Researcher: The target is an N-acetylglutamate synthase-like GNAT family acetyltransferase from Roseimicrobium: MSLLESISSHLTACTIREYTAEDLPACLAIYHSNEGVYYPAGHVEKFTDFLERGTSYFLVVEHESEIVGCGGLELSGDGPWAWLACGMIHKDRQKKGLGTTLLAARLSLLEPEGRPVLVRVRTGTTAAAFYDRFGFTLHSVAQNQYGPGEHGGNLELLIRPEEVDALRATLVEHEVNLVLNDLPADETVAEQD

The starting design is a 63-residue minibinder: PLKEATVLDMRISEDGDYTIVDIITDAGNRFRIRIERKDDSDESREDFQRQLYSAMADILAGE

Computed backbone of the complex, before any changes:
Amino acid sequence: MSLLESISSHLTACTIREYTAEDLPACLAIYHSNEGVYYPAGHVEKFTDFLERGTSYFLVVEHESEIVGCGGLELSGDGPWAWLACGMIHKDRQKKGLGTTLLAARLSLLEPEGRPVLVRVRTGTTAAAFYDRFGFTLHSVAQNQYGPGEHGGNLELLIRPEEVDALRATLVEHEVNLVLNDLPADETVAEQD
Amino acid sequence: PLKEATVLDMRISEDGDYTIVDIITDAGNRFRIRIERKDDSDESREDFQRQLYSAMADILAGE
């Protein structure tokens, strides 16, 4: 099954937009709902430090007027690499296509420039099964990365420019509203946010 | 430092019943792991990942 087939069968209409500081309480609630299951317990400070440091994109998922998910994308400056980071859906909203939608939105923001992009994610066993459905393959395992018996895997997906283009079209077709904070050409930098 | 093993190749066996995974550890030793294939359910995908991570980690623990 192709990447596009796997994604398009699980998309859920929602709004995905860039994170702002006002979203921190909601993102913490999402983090804590997943703590000890998809992400290691006791590492919330690493998550908040990540949010303060920033990535190329950090997105939030709005569904039915609630913030129910978040996730980051880091683009490399000098190579055809990208990292998925801190992707989470609130525990009570999982298995409804929102995780797939967040993944698709992040992949649609890649800038291949005519060559494939190697997308990477580090995860434990439960989330690895999610990525496996979309063609991510296990590259390596680090023993006990998340504590005794909690191993970490590095997963990879090679995505081609035509697949990125098709993802953008597919998101529009499924009413996924991706809103970025780019200033339009006719707006001034003086807009106070 | 954490011990790590790298996947060199992953394929389906000739009879289709297994996924075969060839790995190399940080120590430079090579191993072959066989995991029985089941269905495409979420449960089976999760179980596969658990078995694979565990097998690779057990190999590392033996070194």

How does it sit?

Modeller: All structures and binding effects here are computational predictions, not measurements. The binder's N-terminal loop and first strand run alongside the target, with Lys3, Ala5 and Val7 making backbone hydrogen bonds to target Gln143, Val141 and His139. The binder's helix lies beside them: Arg45 forms a salt bridge with target Asp132, and Tyr53 nestles among target Gly124, Thr125, Val141 and His151 to Gly153.

Researcher: Binder Leu2, in the loop, rests on target Gln145. Is the L2Y variant a tighter or a looser binder?

Modeller: Looser, by prediction, so the start remains the baseline. No reliable pose emerges, leaving the cause unclear.

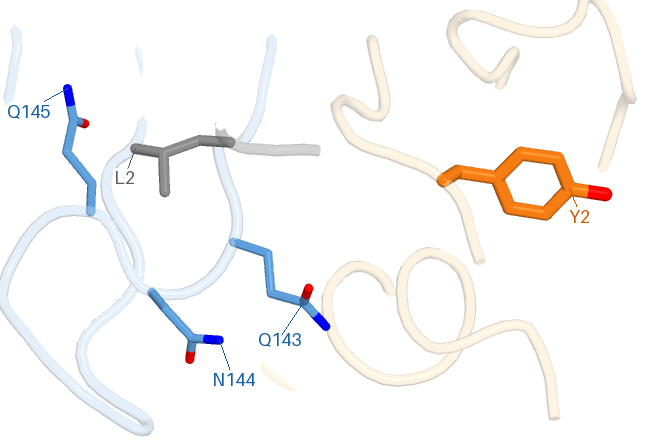
L2Y overlaid on the earlier pose near target Gln143, Asn144 and Gln145, with the old side chain gray, the new one orange and target residues blue. These views use one predicted model apiece and draw its polar contacts as dashes; the discussion ignores those that don't recur across predictions.

Researcher: Met56, on the binder's helix, touches target Val141. Would M56I compromise the hold?

Modeller: Unlikely; the hold is predicted to tighten, and this becomes the baseline. Ile56 still meets Val141, although binder Arg45 loses target Ala129 and binder Glu46 loses target Thr126. A less flexible hydrophobic side chain may fit against the valine at a lower entropic cost.

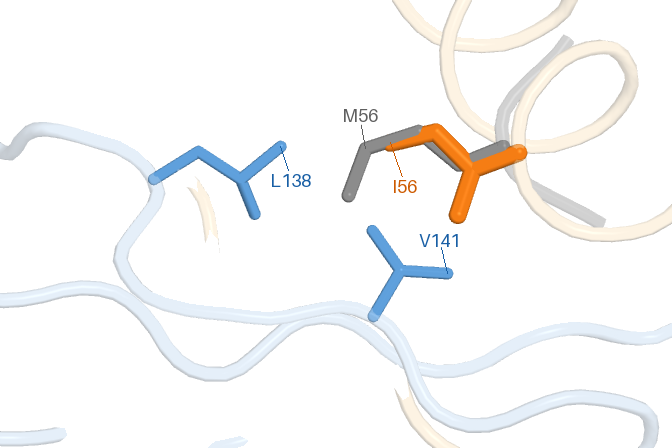
M56I with target Leu138 and Val141.

Researcher: Leu52, on the same helix, lies against target Leu138. Would L52Y be an upgrade?

Modeller: No, a large predicted downgrade, with no dependable binding arrangement. The space beside Leu138 may be too tight for an aromatic ring.

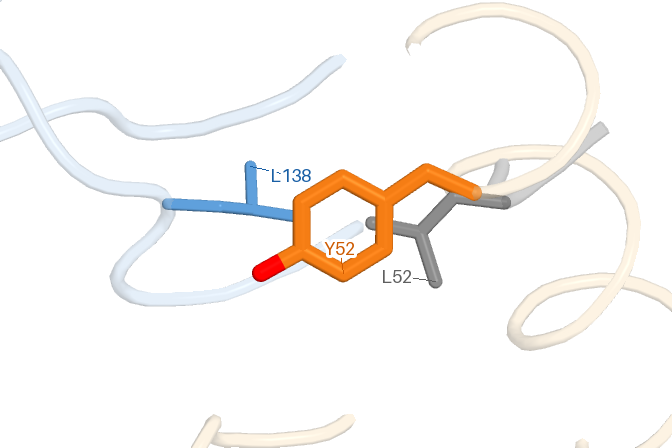
L52Y with target Leu138.

Researcher: Take V7L and L52W together. Besides its backbone bond, binder Val7 touches target Leu138 and His139, and Leu52 shares Leu138. Is this variant the better binder?

Modeller: No, it is predicted to be far worse, and its placement is uncertain. Neither substitution can be blamed alone, though tryptophan failing to fit would agree with the tyrosine result.

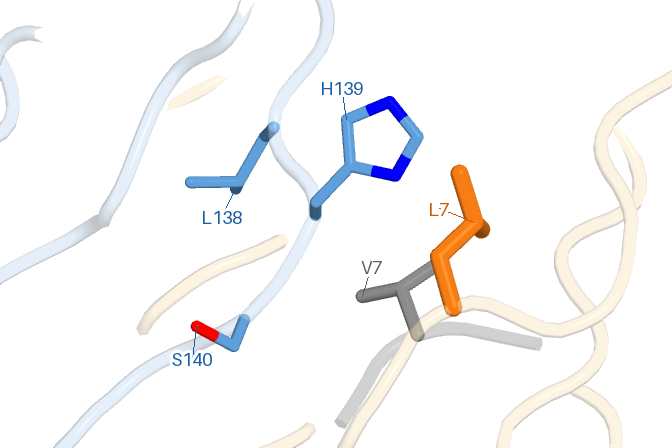
V7L with target Leu138, His139 and Ser140.

Researcher: In the baseline, the helix's Arg50 only grazes target Thr125 and Thr126. Is R50M tolerated without loss of affinity?

Modeller: No, predicted affinity falls sharply. Yet Met50 settles against Thr125, and binder Glu46 regains contact with Thr126, so the contacts don't explain it. Arginine's charge may matter beyond what it touches.

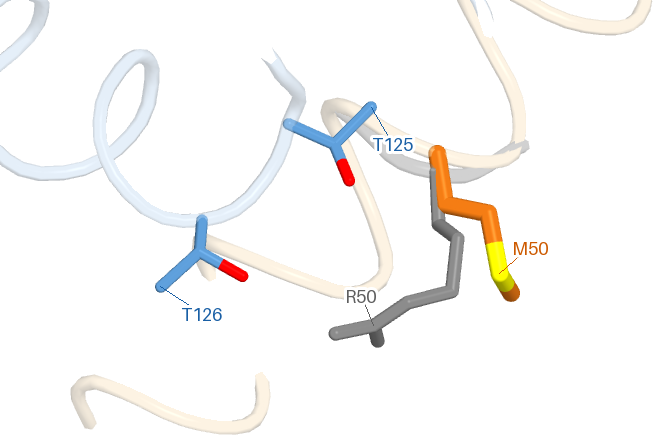
R50M with target Thr125 and Thr126.

Researcher: Ala57, further along the helix, touches target His151 and hydrogen-bonds through its backbone to target Gln143. What does A57Y do to the strength of the complex?

Modeller: It greatly weakens the modelled complex, leaving no trustworthy pose. The helix probably approaches the target too closely here to admit a ring.

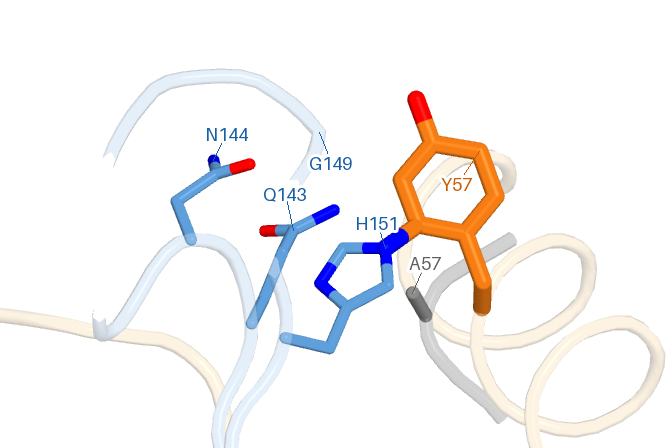
A57Y with target Gln143, Asn144, Gly149 and His151.

Researcher: Leu60, near the helix's end, leans on target Gln143. Does L60F bind more tightly or more loosely?

Modeller: Much more loosely, in the prediction. Phe60 reaches target Val141 as well as Gln143, and binder Lys3 gains contacts with Gln143. But binder Leu2 loses target Gln145, and binder Glu4 loses target Ala142 and Asn154. The ring may displace the binder's N-terminal segment.

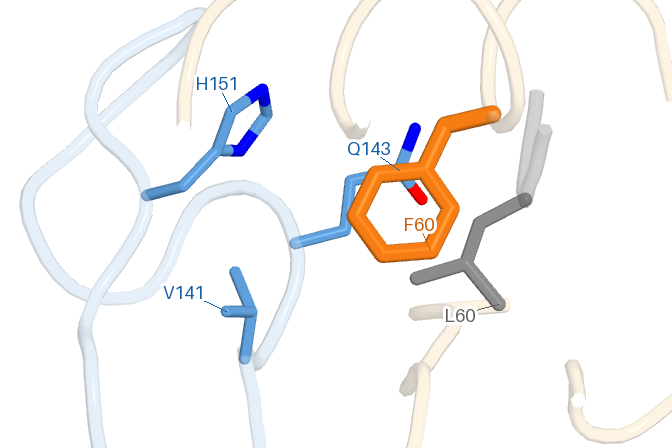
L60F with target Val141, Gln143 and His151.

Researcher: Ile20, in the binder's second strand, has no lasting target contact, while Ile56 sits on target Val141. Would I20V with I56R compromise the hold?

Modeller: Yes, severely, as predicted; no convincing pose forms. Putting a charge against a hydrophobic patch is the likelier cause, but the shorter residue at 20 could also disturb the binder's fold.

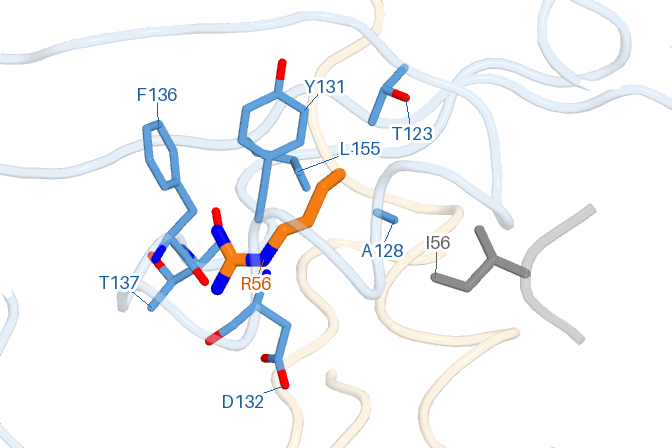
I56R overlaid on the earlier pose, with target residues including Thr123, Ala128, Asp132 and Leu155.

Researcher: Met10, in the first strand, just brushes target Leu138. Suppose someone swapped in M10L. An upgrade?

Modeller: No, a steep computed downgrade. Leu10 also just brushes Leu138, while binder Glu46 gains target Thr126 and binder Tyr53 loses target Val141. Branching might shift the binder's internal packing, but these small changes hardly account for the drop.

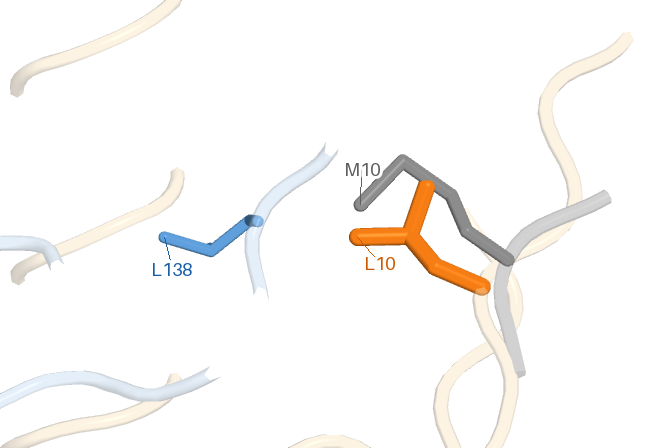
M10L with target Leu138.

Researcher: Next are L2F and A5K together. Binder Leu2 touches target Gln145, and Ala5 pairs its backbone with target Val141. Is this the better binder?

Modeller: No, it is predicted to be much worse, without a credible pose. Both aromatics tried at position 2 accompany losses, but lysine could also crowd the strand pairing, and the effects can't be separated.

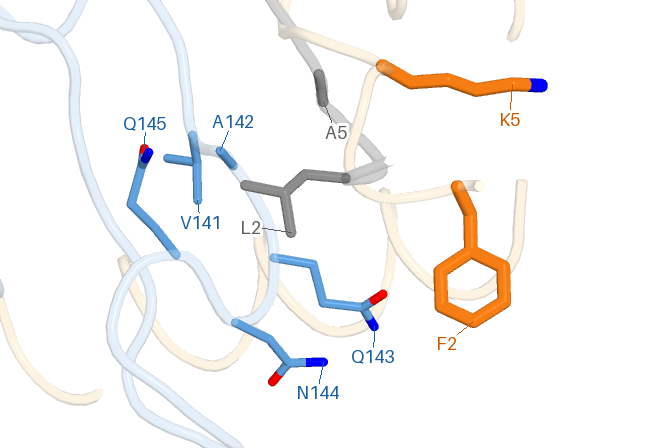
A5K and L2F overlaid on the earlier pose, with target Val141 through Gln145.

Researcher: Gln49, on the binder's helix, lies across target Thr125, Ala128 and Ala129. Is Q49Y tolerated?

Modeller: Yes, and predicted affinity even improves, making this the baseline. Tyr49 keeps those contacts and also touches and hydrogen-bonds to target Asp132. Binder Arg45 and Glu46 recover target Ala129 and Thr126, and binder Tyr53 regains a hydrogen bond to the backbone of target Thr123. The ring probably suits the surface left by these small side chains, while its hydroxyl reaches the carboxylate.

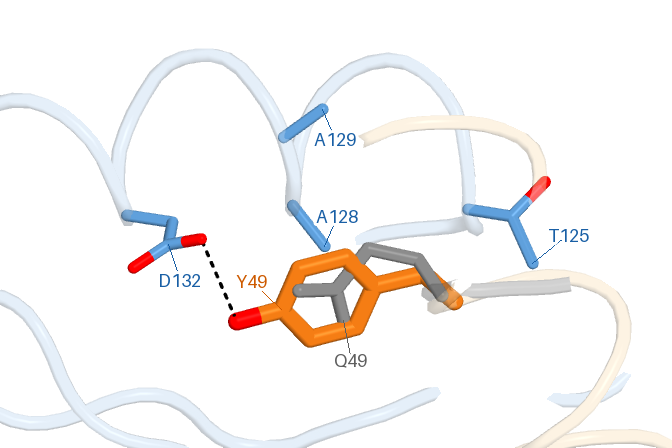
Q49Y with target Thr125, Ala128, Ala129 and Asp132.

Researcher: Back to binder Leu60, resting on target Gln143. What does L60A do to the complex's strength?

Modeller: Nothing notable is predicted, so the baseline keeps leucine. Ala60 makes no consistent target contact. Binder Ala57 trades its hydrogen bond to Gln143 for packing, and binder Glu4 picks up target Val141. Leucine's contact seems dispensable, although phenylalanine's extra bulk is costly.

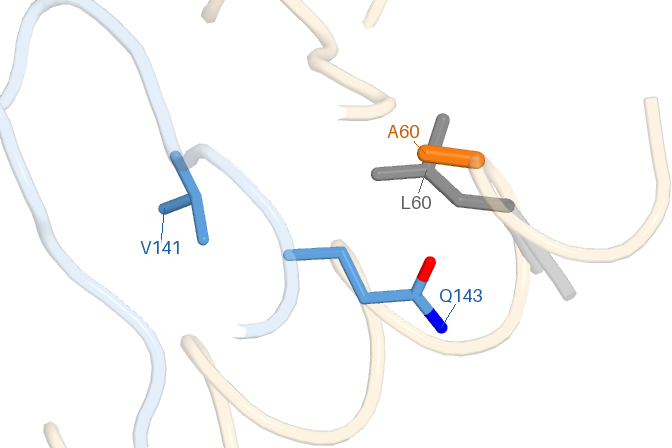
L60A with target Val141 and Gln143.

Researcher: Binder Tyr49 covers target Thr125, Ala128 and Ala129 and bonds to Asp132. Is Y49E tighter or looser?

Modeller: Far looser, computationally. Glu49 still touches the threonine and alanines, but replaces the hydrogen bond with a negative charge near Asp132. The contacts that binder Arg45, Glu46 and Tyr53 recovered disappear again. Repulsion probably adds to losing the ring.

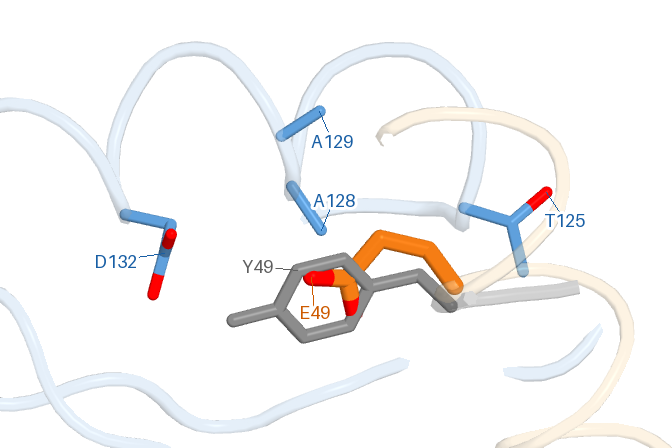
Y49E with target Thr125, Ala128, Ala129 and Asp132.

Researcher: Binder Leu52 meets target Leu138, while Ala57 touches target His151 and bonds to Gln143. Would L52V with A57G compromise the hold?

Modeller: Unlikely; the modelled hold tightens, and both enter the baseline. Val52 only skims Leu138, and Gly57 keeps the backbone bond but leaves His151. Binder Met10 now packs against Leu138 as Tyr53 leaves it, binder Arg45 presses against target Asp132, and binder Glu46 hydrogen-bonds to target Thr126. Smaller side chains may let the helix seat better, consistent with the aromatic results at both positions, though neither substitution earns separate credit.

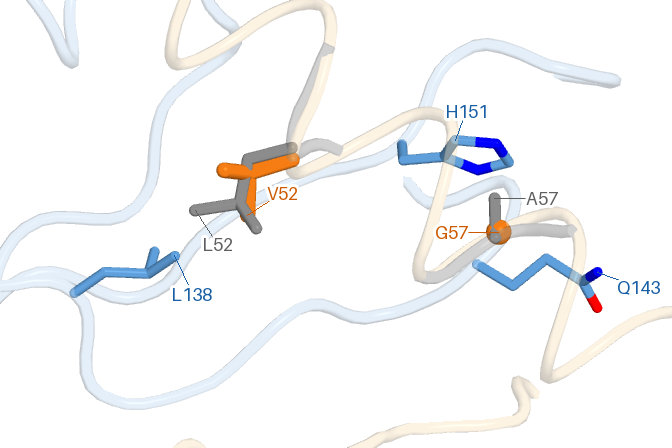
A57G and L52V with target Leu138, Gln143 and His151.

Researcher: Binder Val7 touches target Leu138 and His139 and pairs with the latter's backbone. Would V7N be an upgrade?

Modeller: No, a major predicted downgrade. Asn7 loses the backbone bond and Leu138, scarcely reaching His139. Binder Thr6 now contacts target Ser140, and binder Leu8 takes over Leu138 and His139, while Glu46 loses its bond to Thr126. The strand appears to shift, perhaps because valine's beta-branched shape favors a strand, something both asparagine and the earlier leucine lack.

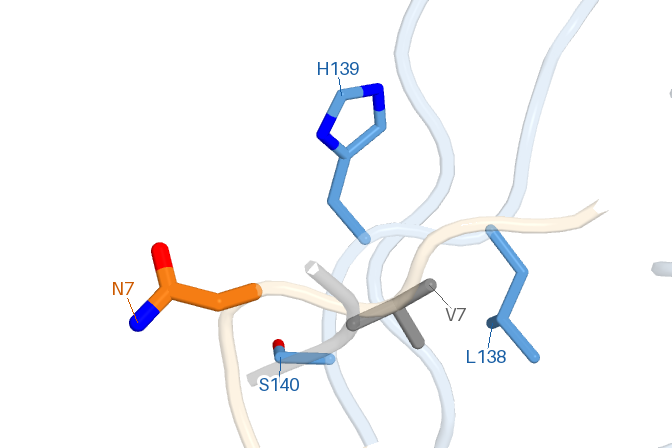
V7N with target Leu138, His139 and Ser140.

Researcher: Which design is best overall?

Modeller: The one carrying M56I, Q49Y, L52V and A57G, predicted to bind far better than the start, with a confidently modelled interface: PLKEATVLDMRISEDGDYTIVDIITDAGNRFRIRIERKDDSDESREDFYRQVYSAIGDILAGE

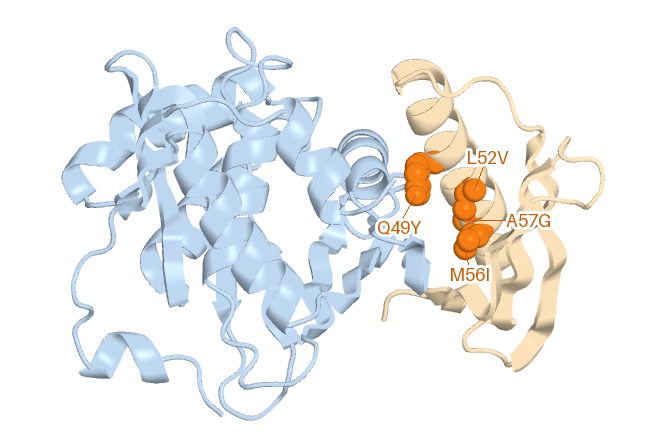
The final complex, with the target pale blue, the binder pale orange and side chains differing from the start as orange spheres.

Researcher: What does this target want from a binder?

Modeller: The predictions favor backbone pairing of binder positions 3, 5 and 7 with target Gln143, Val141 and His139, with valine at 7. On the helix, they favor tyrosine at 49, reaching across target Ala128 and Ala129 to Asp132, and hydrophobic isoleucine at 56 against Val141. Small residues at 52 and 57 do well together. Binder Tyr53, by target Thr123 to Thr125, and Arg45, paired with Asp132, appear central, though neither is varied.

The predictions also favor keeping the binder's Leu2, Met10 and Arg50, while 60 accepts leucine or alanine. They disfavor aromatics at 2, 52, 57 and 60, a negative charge at 49, asparagine at 7 and, less certainly, a positive charge at 56.